# Antibody recognition of a helical surface on a C-type cytochrome

## The target surface

One exposed phenylalanine stands out on the target surface studied here, the only aromatic side chain in a patch otherwise built from small aliphatic, polar and charged residues. The target is a C-type cytochrome from Gammaproteobacteria, one of a family of electron-carrying proteins that hold heme covalently. The binder is an antibody Fv. Every structure and every binding outcome below is computed from a model's view of the interface; none is measured.

Target sequence: MLFIRKLLAVGFLGLTVSGPSSAKEEQFVTLGVQFEAGRQIWLGTCASCHGYGIAGAPIPMQPKAWADRVSKPSAELYDHAINGFFGPGDTYMPPRGGNENLSDNEIQQAVDYMVALAIFYIQKEEKMQ

Starting Fv, heavy then light variable domain: VH: DVQLQESGPSLVKPSQTLSLTCSVTGDSIDVRLWSWIRKFPGNRLEYMGYVLLDGDATYNPSLKSRISITRDTSKNQYYLDLNSVTTEDTATYYCANYASDYWGQGTLVTVSA VL: DIVLTQSPATLSVTPGNSVSLSCRASQSVSNYLHWYQQKSHESPRLLIKYTSTLESGIPSRFSGSGSGTDFTLSINSVETEDFGMYFCQQRDRSPRTFGGGTKLEIK

Predicted starting complex, target first:
């Protein structure tokens, strides 16, 4: 079709189209008003790694990666996000996702959204079984 | 530190509803997932279900329409109601988080006339 | 429901010896198989997650192996504090199910 001009990434033919950010942004679902502020913060800072698995970041849209993580104590998840954390396989999450302008409360809201996003996909997978 | 504590009656008569409370401290129940598990005499464990972020619940199909798991976020508590109990529901009941790495102490509930 | 069959039902061992406990699933659970210990009058304690990952604070004499349908918990040089019940749990499919348990007791 004629939108190949926008998507000549690998020549073809092609066909589709969509930019990567468009497809991934549909997966970053809205989860209600209590999570919306956290969602905006997560999209602006955390999604560059956690939305795409960069540097080994666990992806919330992959239920098996998050099944244990969704039940970790909130204080542990907040501490790791605020102060940084070395994970399995020598992975590293930088303090505040690399954005030192975010407050502790903003980081906590982003973490709560990310956990809720992971839970949404866990529930979706369970319903498909 | 996350802590869970079960409370409720230790004796329930057949055909009544078994009602238990789990009190959670050290974390908030409205942003995480919390479950009920029971252990029968003879050491058989059964995963009963868990409450979701929106307050709805997912149940083991073996318990079908007899089970209800609800919560009160203002009290940081969640609840188990099991209707129409029989002596086969005699068990130790545990509350636990979804990953089942934090458990309450358990409460023995005996169903007997 | 996925049935987990644990064997043996009871295992008697002299402290210092090593043991292996078996858990078999009625169908594949990939690596989503976890192990719990429960001592008398205590709640279950998570030992091993995802077949072989040791939970924080669990002694290194515990290890797990296997995949698919056949899983093993191993205890190298059993200590007196290790006696009690051991359960496997699968989390691959709803509902989550547990094995019937293995009682580890002193010989």
């Amino acid at each position: 079709m004629l939108f190949i001009r926008k998507l000549l990434a690998v020549g073809f033919l092609g066909l589709t189209v969509s930019g990567p950010s468009s497809a991934k942004e549909e997966q970053f679902v809205t989860l209600g008003v209590q999570f919306e502020a956290g969602r905006q913060i997560w999209l602006g800072t955390c999604a560059s790694c956690h939305g795409y698995g960069i540097a080994g970041a666990p992806i919330p849209m992959q239920p098996k990666a998050w099944a244990d993580r969704v039940s970790k104590p909130s204080a542990e998840l907040y501490d790791h996000a605020i102060n940084g954390f070395f994970g399995p396989g020598d992975t590293y999450m930088p303090p505040r996702g690399g954005n030192e302008n975010l407050s502790d409360n903003e980081i906590q809201q982003a973490v709560d959204y990310m956990v809720a996003l992971a839970i949404f996909y866990i529930q979706k997978e369970e319903k498909m079984q | 530190d996350v802590q869970l504590q079960e409370s409720g009656p230790s004796l329930v008569k057949p055909s009544q509803t078994l009602s238990l409370t789990c009190s959670v401290t050290g974390d908030s129940i409205d942003v995480r997932l919390w479950s009920w598990i029971r252990k029968f005499p003879g050491n058989r464990l059964e995963y009963m279900g868990y409450v979701l972020l929106d307050g709805d619940a997912t149940y083991n199909p073996s318990l079908k329409s007899r089970i209800s798991i609800t919560r009160d976020t203002s009290k940081n508590q969640y609840y188990l109601d099991l209707n129409s109990v029989t002596t086969e529901d005699t068990a130790t009941y545990y509350c636990a988080n979804y990953a089942s790495d934090y458990w309450g102490q358990g409460t023995l509930v005996t169903v007997s006339a | 429901d996925i049935v987990l069959t644990q064997s043996p039902a009871t295992l008697s061992v002299t402290p210092g010896n090593s043991v292996s406990l078996s858990c078999r699933a009625s169908q594949s659970v990939s690596n989503y198989l976890h192990w719990y210990q429960q001592k008398s009058h205590e709640s279950p304690r998570l030992l091993i997650k995802y077949t072989s990952t040791l939970e924080s604070g669990i002694p290194s004499r515990f290890s797990g192996s296997g995949s698919g349908t056949d899983f093993t918990l191993s205890i190298n040089s059993v200590e007196t504090e290790d006696f009690g019940m051991y359960f496997c749990q699968q989390r691959d499919r709803s509902p989550r199910t547990f094995g019937g348990g293995t009682k580890l007791e002193i010989k």

Binder residues carry the prefix H: or L: for their chain, and residues without a prefix belong to the target. Numbering runs sequentially along each chain, not by an antibody scheme.

The distinctive phenylalanine is Phe35. Near it, helices present Ile119, Ala116 and Val115, with Asp112 close by. Ser71 and Ser74 offer polar groups, while Lys64, Asp68, Glu126 and Lys127 supply charge. In the starting design the heavy chain covers most of this surface, with H:Val31 and H:Leu53 against Phe35, and the light chain sits over Lys64 and Asp68. This design is the first reference, and each mutant is compared with the reference current at that point.

## CDR-H1 and CDR-H3 over the helices

H:D30I, a replacement in CDR-H1, is likely a wash. H:Asp30 only grazes Gln34, whereas the isoleucine lies against Phe35. Nearby, H:Arg32 gives up its salt bridge with Asp112 and forms side-chain hydrogen bonds to the backbone of Val70 and Lys72. The new apolar contact probably offsets what is lost, leaving little net change. The reference stays as it was.

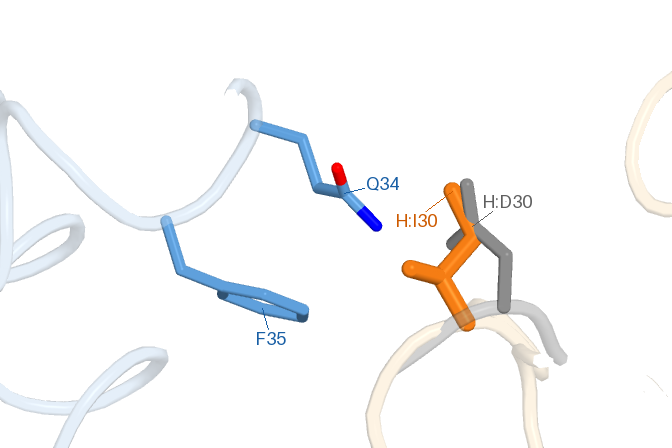
Close-up of H:D30I with target residues Gln34 and Phe35; the old side chain is gray, the new one orange and the target's residues blue. In every panel, a dashed line is a polar contact in that particular model; the discussion ignores those that don't recur across predictions.

Carrying H:Y98F, the binder is predicted to bind far worse than the reference. In CDR-H3, H:Tyr98 rests on Val70, hydrogen-bonds to Glu126 and uses its backbone to hydrogen-bond to Ser71. Phenylalanine keeps the ring but lacks the hydroxyl, so the loss of a polar partner for Glu126 is a likely contributor. The model does not place this mutant reliably, so its own contacts cannot be read. The replacement is dropped.

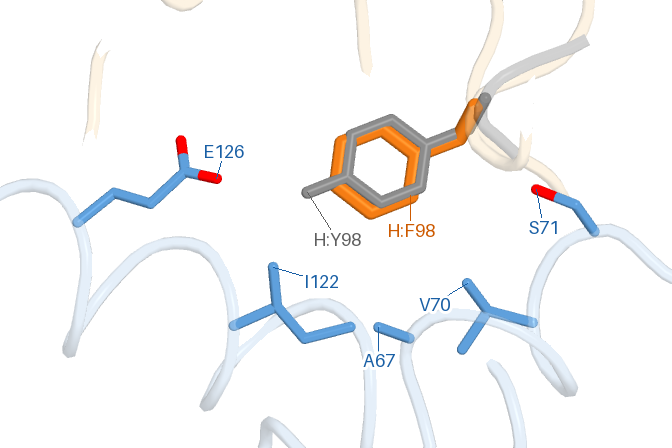
Close-up of H:Y98F with target residues Ala67, Val70, Ser71, Ile122 and Glu126.

Swapping in H:L33Y is expected to leave the antibody a much weaker binder of the target. H:Leu33, in CDR-H1, sits against Ile119, an apolar partner for an apolar side chain. Tyrosine is larger and brings a polar hydroxyl, which may suit this spot poorly. Again the predicted complex is too uncertain to show where the new side chain goes. The reference keeps its leucine.

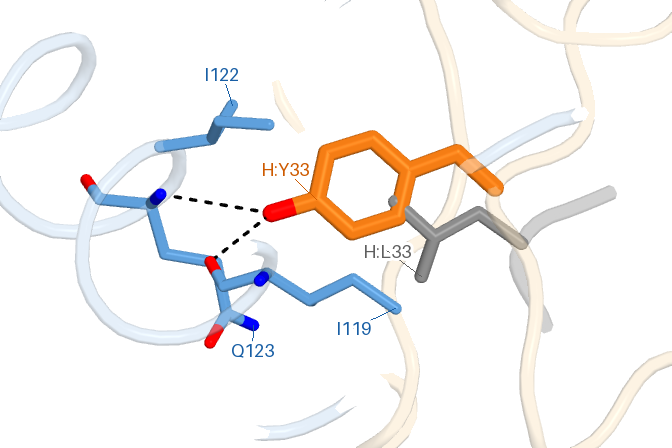
Close-up of H:L33Y with target residues Ile119, Ile122 and Gln123.

## The light-chain edge and the heavy-chain center

It is through L:Y50F that the binder is next modified, and its predicted affinity for the target falls sharply. L:Tyr50, in CDR-L2, lies against Asp68. The replacement removes only a hydroxyl, so a polar group may be worth keeping beside this acid. With no dependable pose for the mutant, that remains a tentative reading. The reference is unchanged.

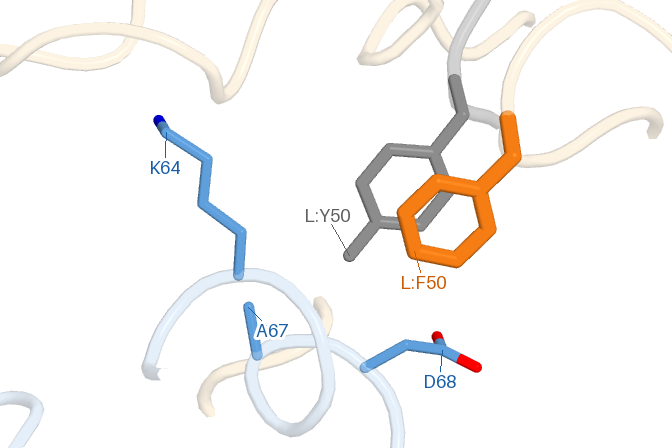
Close-up of L:Y50F with target residues Lys64, Ala67 and Asp68.

H:N97H is likely a severe setback. H:Asn97, in CDR-H3, uses its side chain to hydrogen-bond to the backbone of Ser71. Histidine can also hydrogen-bond, but it is bulkier and differently shaped, and may not fit in the same place. The model gives no trustworthy arrangement for it, and asparagine is retained.

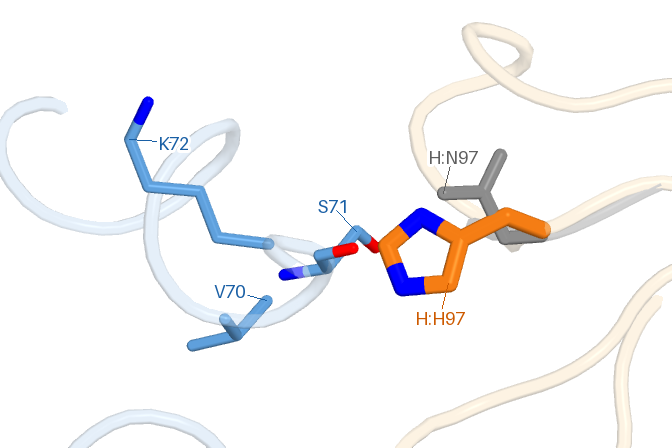
Close-up of H:N97H, laid onto the earlier design's pose, with target residues Val70, Ser71 and Lys72.

Carrying H:R32N, the binder is predicted to bind far worse than the reference. H:Arg32 reaches several parts of the surface from CDR-H1: it hydrogen-bonds to Ser74, lies against Ser74 and Val115, and forms a salt bridge with Asp112. Asparagine is polar but shorter and uncharged, so it probably cannot replace that combination. The mutant's binding pose is unresolved, and the arginine stays.

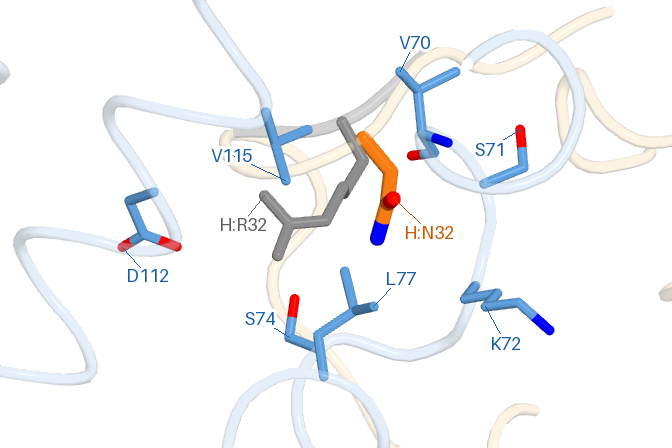
Close-up of H:R32N, laid onto the earlier design's pose, with target residues including Ser71, Ser74, Asp112 and Val115.

Swapping in L:Y32F is expected to leave the antibody a much weaker binder. L:Tyr32, in CDR-L1, rests on Lys64. Only its hydroxyl is removed, and the reference shows no hydrogen bond from that group to the target. The contacts therefore do not account for so large a predicted loss, and the mutant's uncertain pose adds no explanation. The reference retains tyrosine.

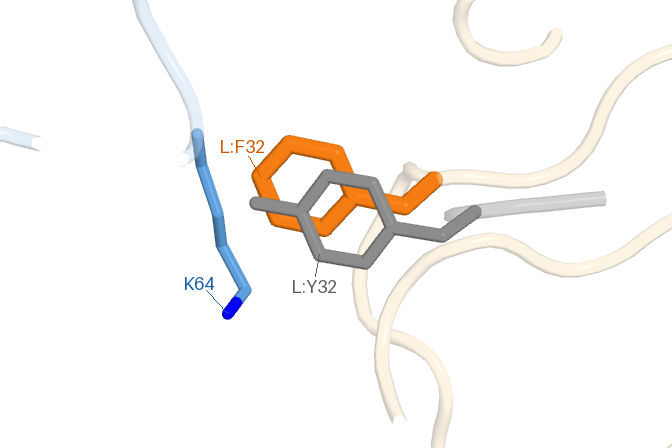
Close-up of L:Y32F with target residue Lys64.

It is through H:L33A that the binder is modified here, and its predicted affinity falls steeply. This replacement returns to the CDR-H1 leucine beside Ile119. Alanine is apolar but much smaller, so it likely leaves the isoleucine poorly covered. Considered with H:L33Y, the result suggests that apolar character and adequate size both matter here, although neither mutant has a reliable pose. Leucine is kept.

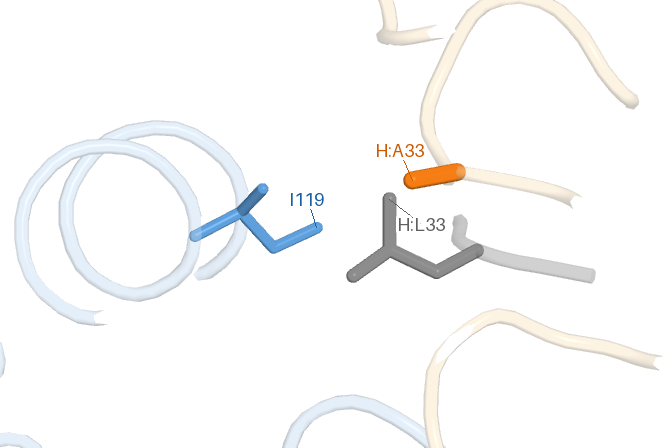
Close-up of H:L33A with target residue Ile119.

L:R91E, a reversal of charge in CDR-L3, is likely a wash. L:Arg91 has only a marginal contact with Lys64, and the glutamate touches Lys64 and Ala67 just as lightly. An acid should suit a lysine better than another base does, but so slight a contact probably gives that advantage little weight. The reference does not change.

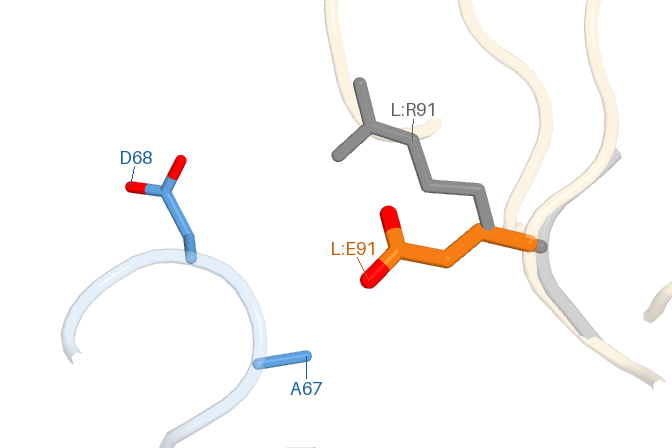
Close-up of L:R91E with target residues Ala67 and Asp68.

## From CDR-H1 to CDR-H2

Carrying H:V31I, the binder is predicted to bind better than the reference. H:Val31 lies against Phe35 in CDR-H1; the slightly larger isoleucine keeps that contact and also reaches Asp112. Around it, H:Arg32 exchanges its salt bridge with Asp112 for a hydrogen bond to the backbone of Val70, and H:Tyr98 shifts its packing from Val70 to Ala67. The extra apolar surface beside Phe35 is a plausible source of the gain. H:V31I is carried forward in a new reference.

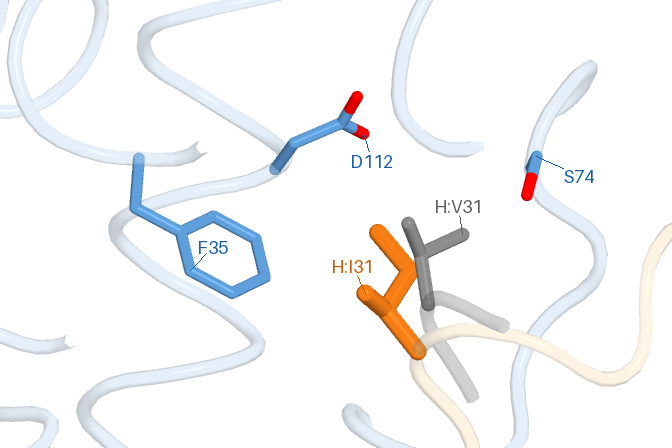
Close-up of H:V31I with target residues Phe35, Ser74 and Asp112.

Swapping in H:A57P is expected to leave the antibody an equally good binder. Neither alanine nor proline at this CDR-H2 position has a lasting contact with the target. The neighboring H:Asp56 gains a backbone hydrogen bond to Gln123, but this brings no predicted benefit. With the changed side chain away from the surface, a small effect is unsurprising. The replacement is not retained.

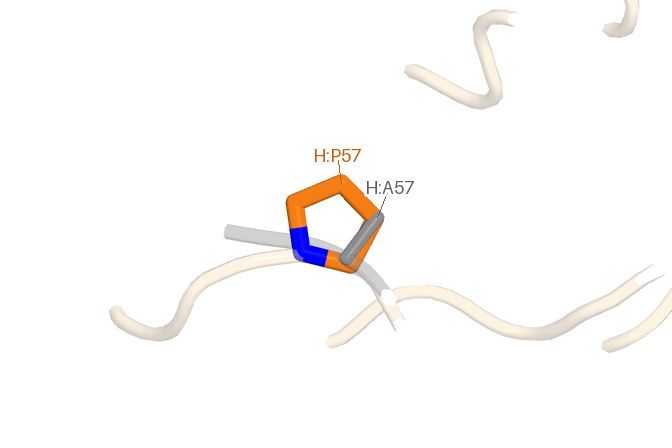
Close-up of H:A57P, with no target residue near enough to be drawn.

It is through H:T58L that the binder is modified, and its predicted affinity for the target rises. H:Thr58, also in CDR-H2, has only a passing contact with Glu126. Leucine settles against both Glu126 and Lys127, probably by covering the carbon-rich parts of these long side chains. H:Tyr98 also recovers its contact with Val70. The new reference carries H:T58L together with H:V31I.

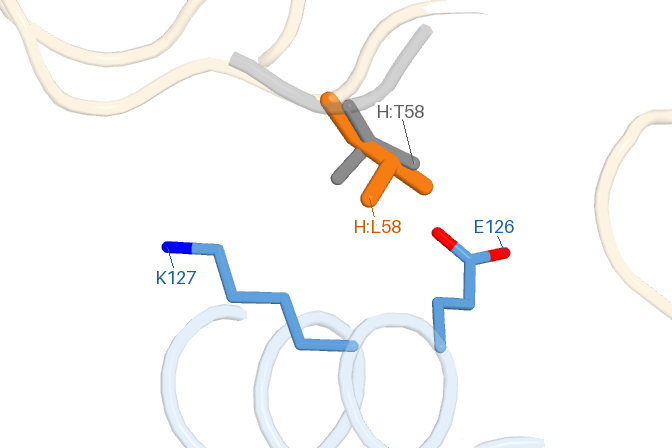
Close-up of H:T58L with target residues Glu126 and Lys127.

## The heavy-chain loops revisited

H:R32L is likely a severe setback. In the current reference, the H:Arg32 side chain hydrogen-bonds to the backbone of Val70 and Lys72 and to Ser74. Leucine has comparable bulk but cannot form hydrogen bonds through its side chain, which plausibly leaves those polar groups unsatisfied. As with asparagine at this position, the mutant has no dependable pose. Arginine remains in the reference.

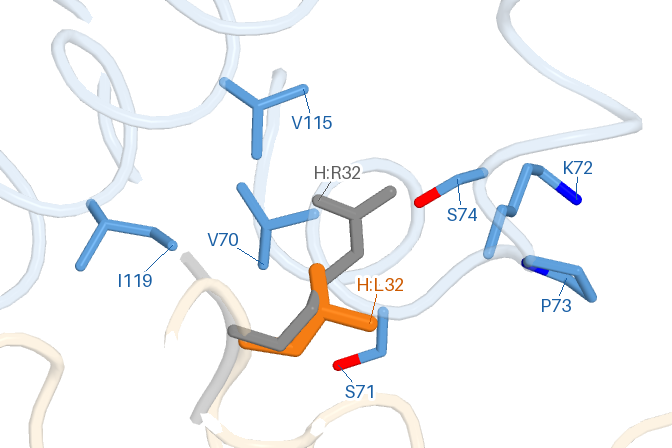
Close-up of H:R32L with target residues including Val70, Lys72, Ser74 and Val115.

Carrying H:Y98H, the binder is predicted to bind far worse than the reference. H:Tyr98 now lies against Ala67, Val70, Ile122 and Glu126, while hydrogen-bonding to Glu126 and, through its backbone, to Ser71. Histidine is aromatic and polar, but smaller and less greasy, so it may not serve the apolar and acidic neighbors together. The computed placement is again unreliable, and tyrosine is kept.

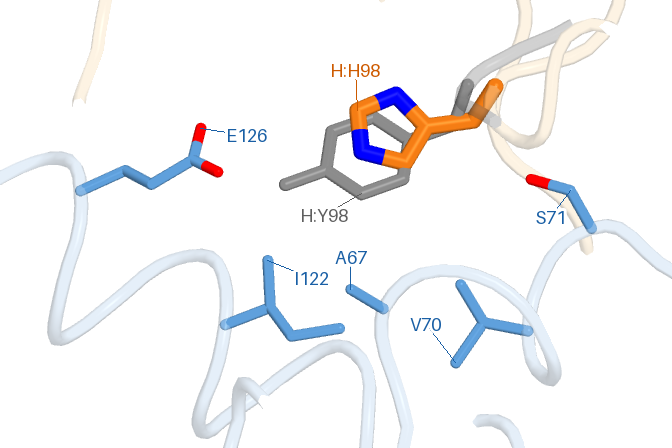
Close-up of H:Y98H with target residues Ala67, Val70, Ser71, Ile122 and Glu126.

Swapping in H:L52A is expected to leave the antibody a stronger binder of the target. H:Leu52, in CDR-H2, lies against Ile119 and Gln123; alanine merely brushes them. Nearby, H:Leu53 takes up contact with Ile119 and H:Asp56 with Gln123, while L:Asp92 loses its salt bridge with Lys64. The smaller side chain may make room for its neighbors to approach. The reference now combines H:L52A with H:V31I and H:T58L.

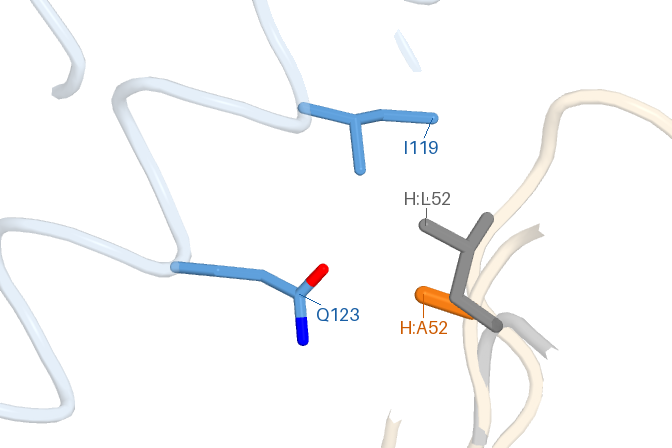
Close-up of H:L52A with target residues Ile119 and Gln123.

## The light chain over Lys64 and Gln129

It is through L:Y32F, now on the updated reference, that the binder is modified, and its predicted affinity holds steady. Phenylalanine keeps the contact with Lys64, and L:Asp92 regains its salt bridge with that lysine. The same replacement is heavily penalized in the starting design, so its predicted effect depends on the surrounding sequence. Which of the intervening changes matters is not resolved. Tyrosine stays in the reference.

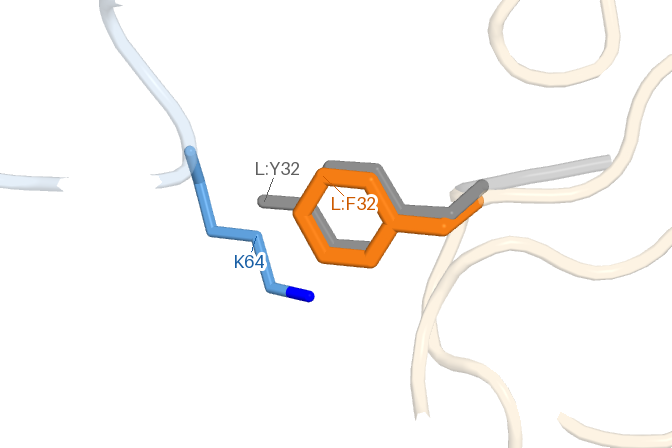
Close-up of L:Y32F with target residue Lys64.

L:R93E, another charge reversal in CDR-L3, is likely a wash. L:Arg93 only skims Gln129, while glutamate makes a fuller contact with it. Because glutamine is neutral, reversing the charge probably gains little. The reference is left unchanged.

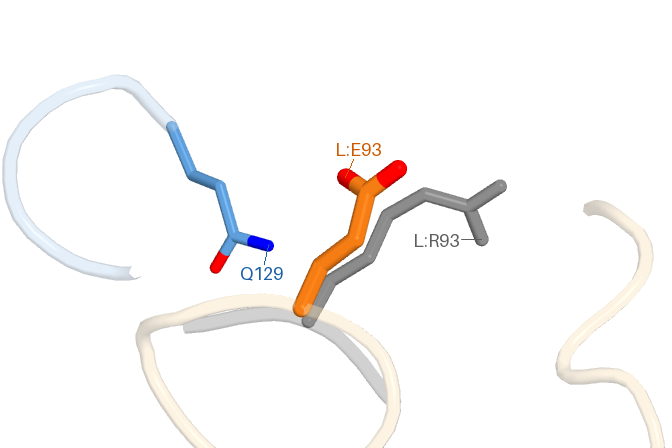
Close-up of L:R93E with target residue Gln129.

## The final design

The overall best design carries H:V31I, H:T58L and H:L52A, and is predicted to bind far better than the starting antibody.

Final Fv, heavy then light variable domain: VH: DVQLQESGPSLVKPSQTLSLTCSVTGDSIDIRLWSWIRKFPGNRLEYMGYVALDGDALYNPSLKSRISITRDTSKNQYYLDLNSVTTEDTATYYCANYASDYWGQGTLVTVSA VL: DIVLTQSPATLSVTPGNSVSLSCRASQSVSNYLHWYQQKSHESPRLLIKYTSTLESGIPSRFSGSGSGTDFTLSINSVETEDFGMYFCQQRDRSPRTFGGGTKLEIK

Its interface is modeled with confidence. H:Ile31 now touches Phe35, Asp112, Val115 and Ala116, and H:Leu58 covers Glu126 and Lys127. H:Asp56 lies against Gln123 and forms a salt bridge with Lys127. On the light chain, L:Lys49 and L:Arg91 form salt bridges with Asp68, and L:Tyr50 hydrogen-bonds to it.

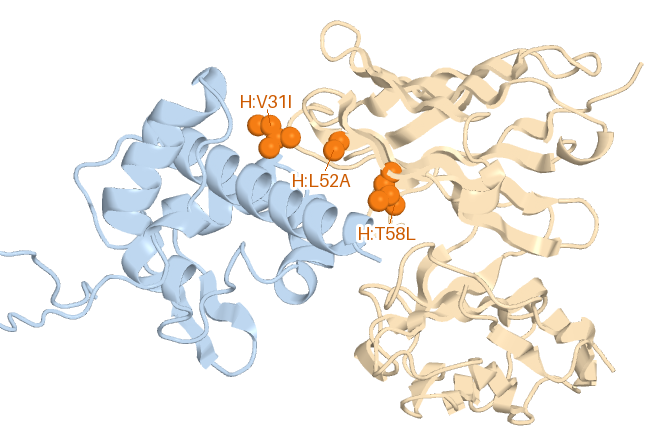
The whole final complex, with the target pale blue, the binder pale orange and the side chains that differ from the start shown as orange spheres.

## What this surface asks of a binder

The predictions favor a heavy chain that combines apolar cover with well-placed polar groups. Beside Phe35, H:31 does well with a branched aliphatic side chain, and isoleucine is preferred to valine. H:33 appears to need leucine's mid-sized apolar shape next to Ile119, since both smaller alanine and larger, polar tyrosine are disfavored. At H:58, leucine suits the long side chains of Glu126 and Lys127 better than threonine does.

More apolar bulk is not always better. Alanine is preferred to leucine at H:52, where neighboring residues take over some of the contacts.

The polar anchors tolerate little change. H:32 favors arginine over asparagine or leucine, though its salt bridge with Asp112 seems dispensable, because better designs lack it. H:98 favors tyrosine, whose ring and hydroxyl serve the apolar helix surface and Glu126 together. Asparagine is preferred to histidine at H:97, near the backbone of Ser71.

On the light chain, tyrosine at L:50 is favored beside Asp68. An aromatic ring at L:32 suits Lys64, but the value of its hydroxyl depends on the rest of the design. Charge reversals at L:91 and L:93, tested where contact is slight, offer no predicted gain. The predictions therefore advise against trimming the arginine and tyrosine anchors, and against expecting much from residues that hardly meet the target.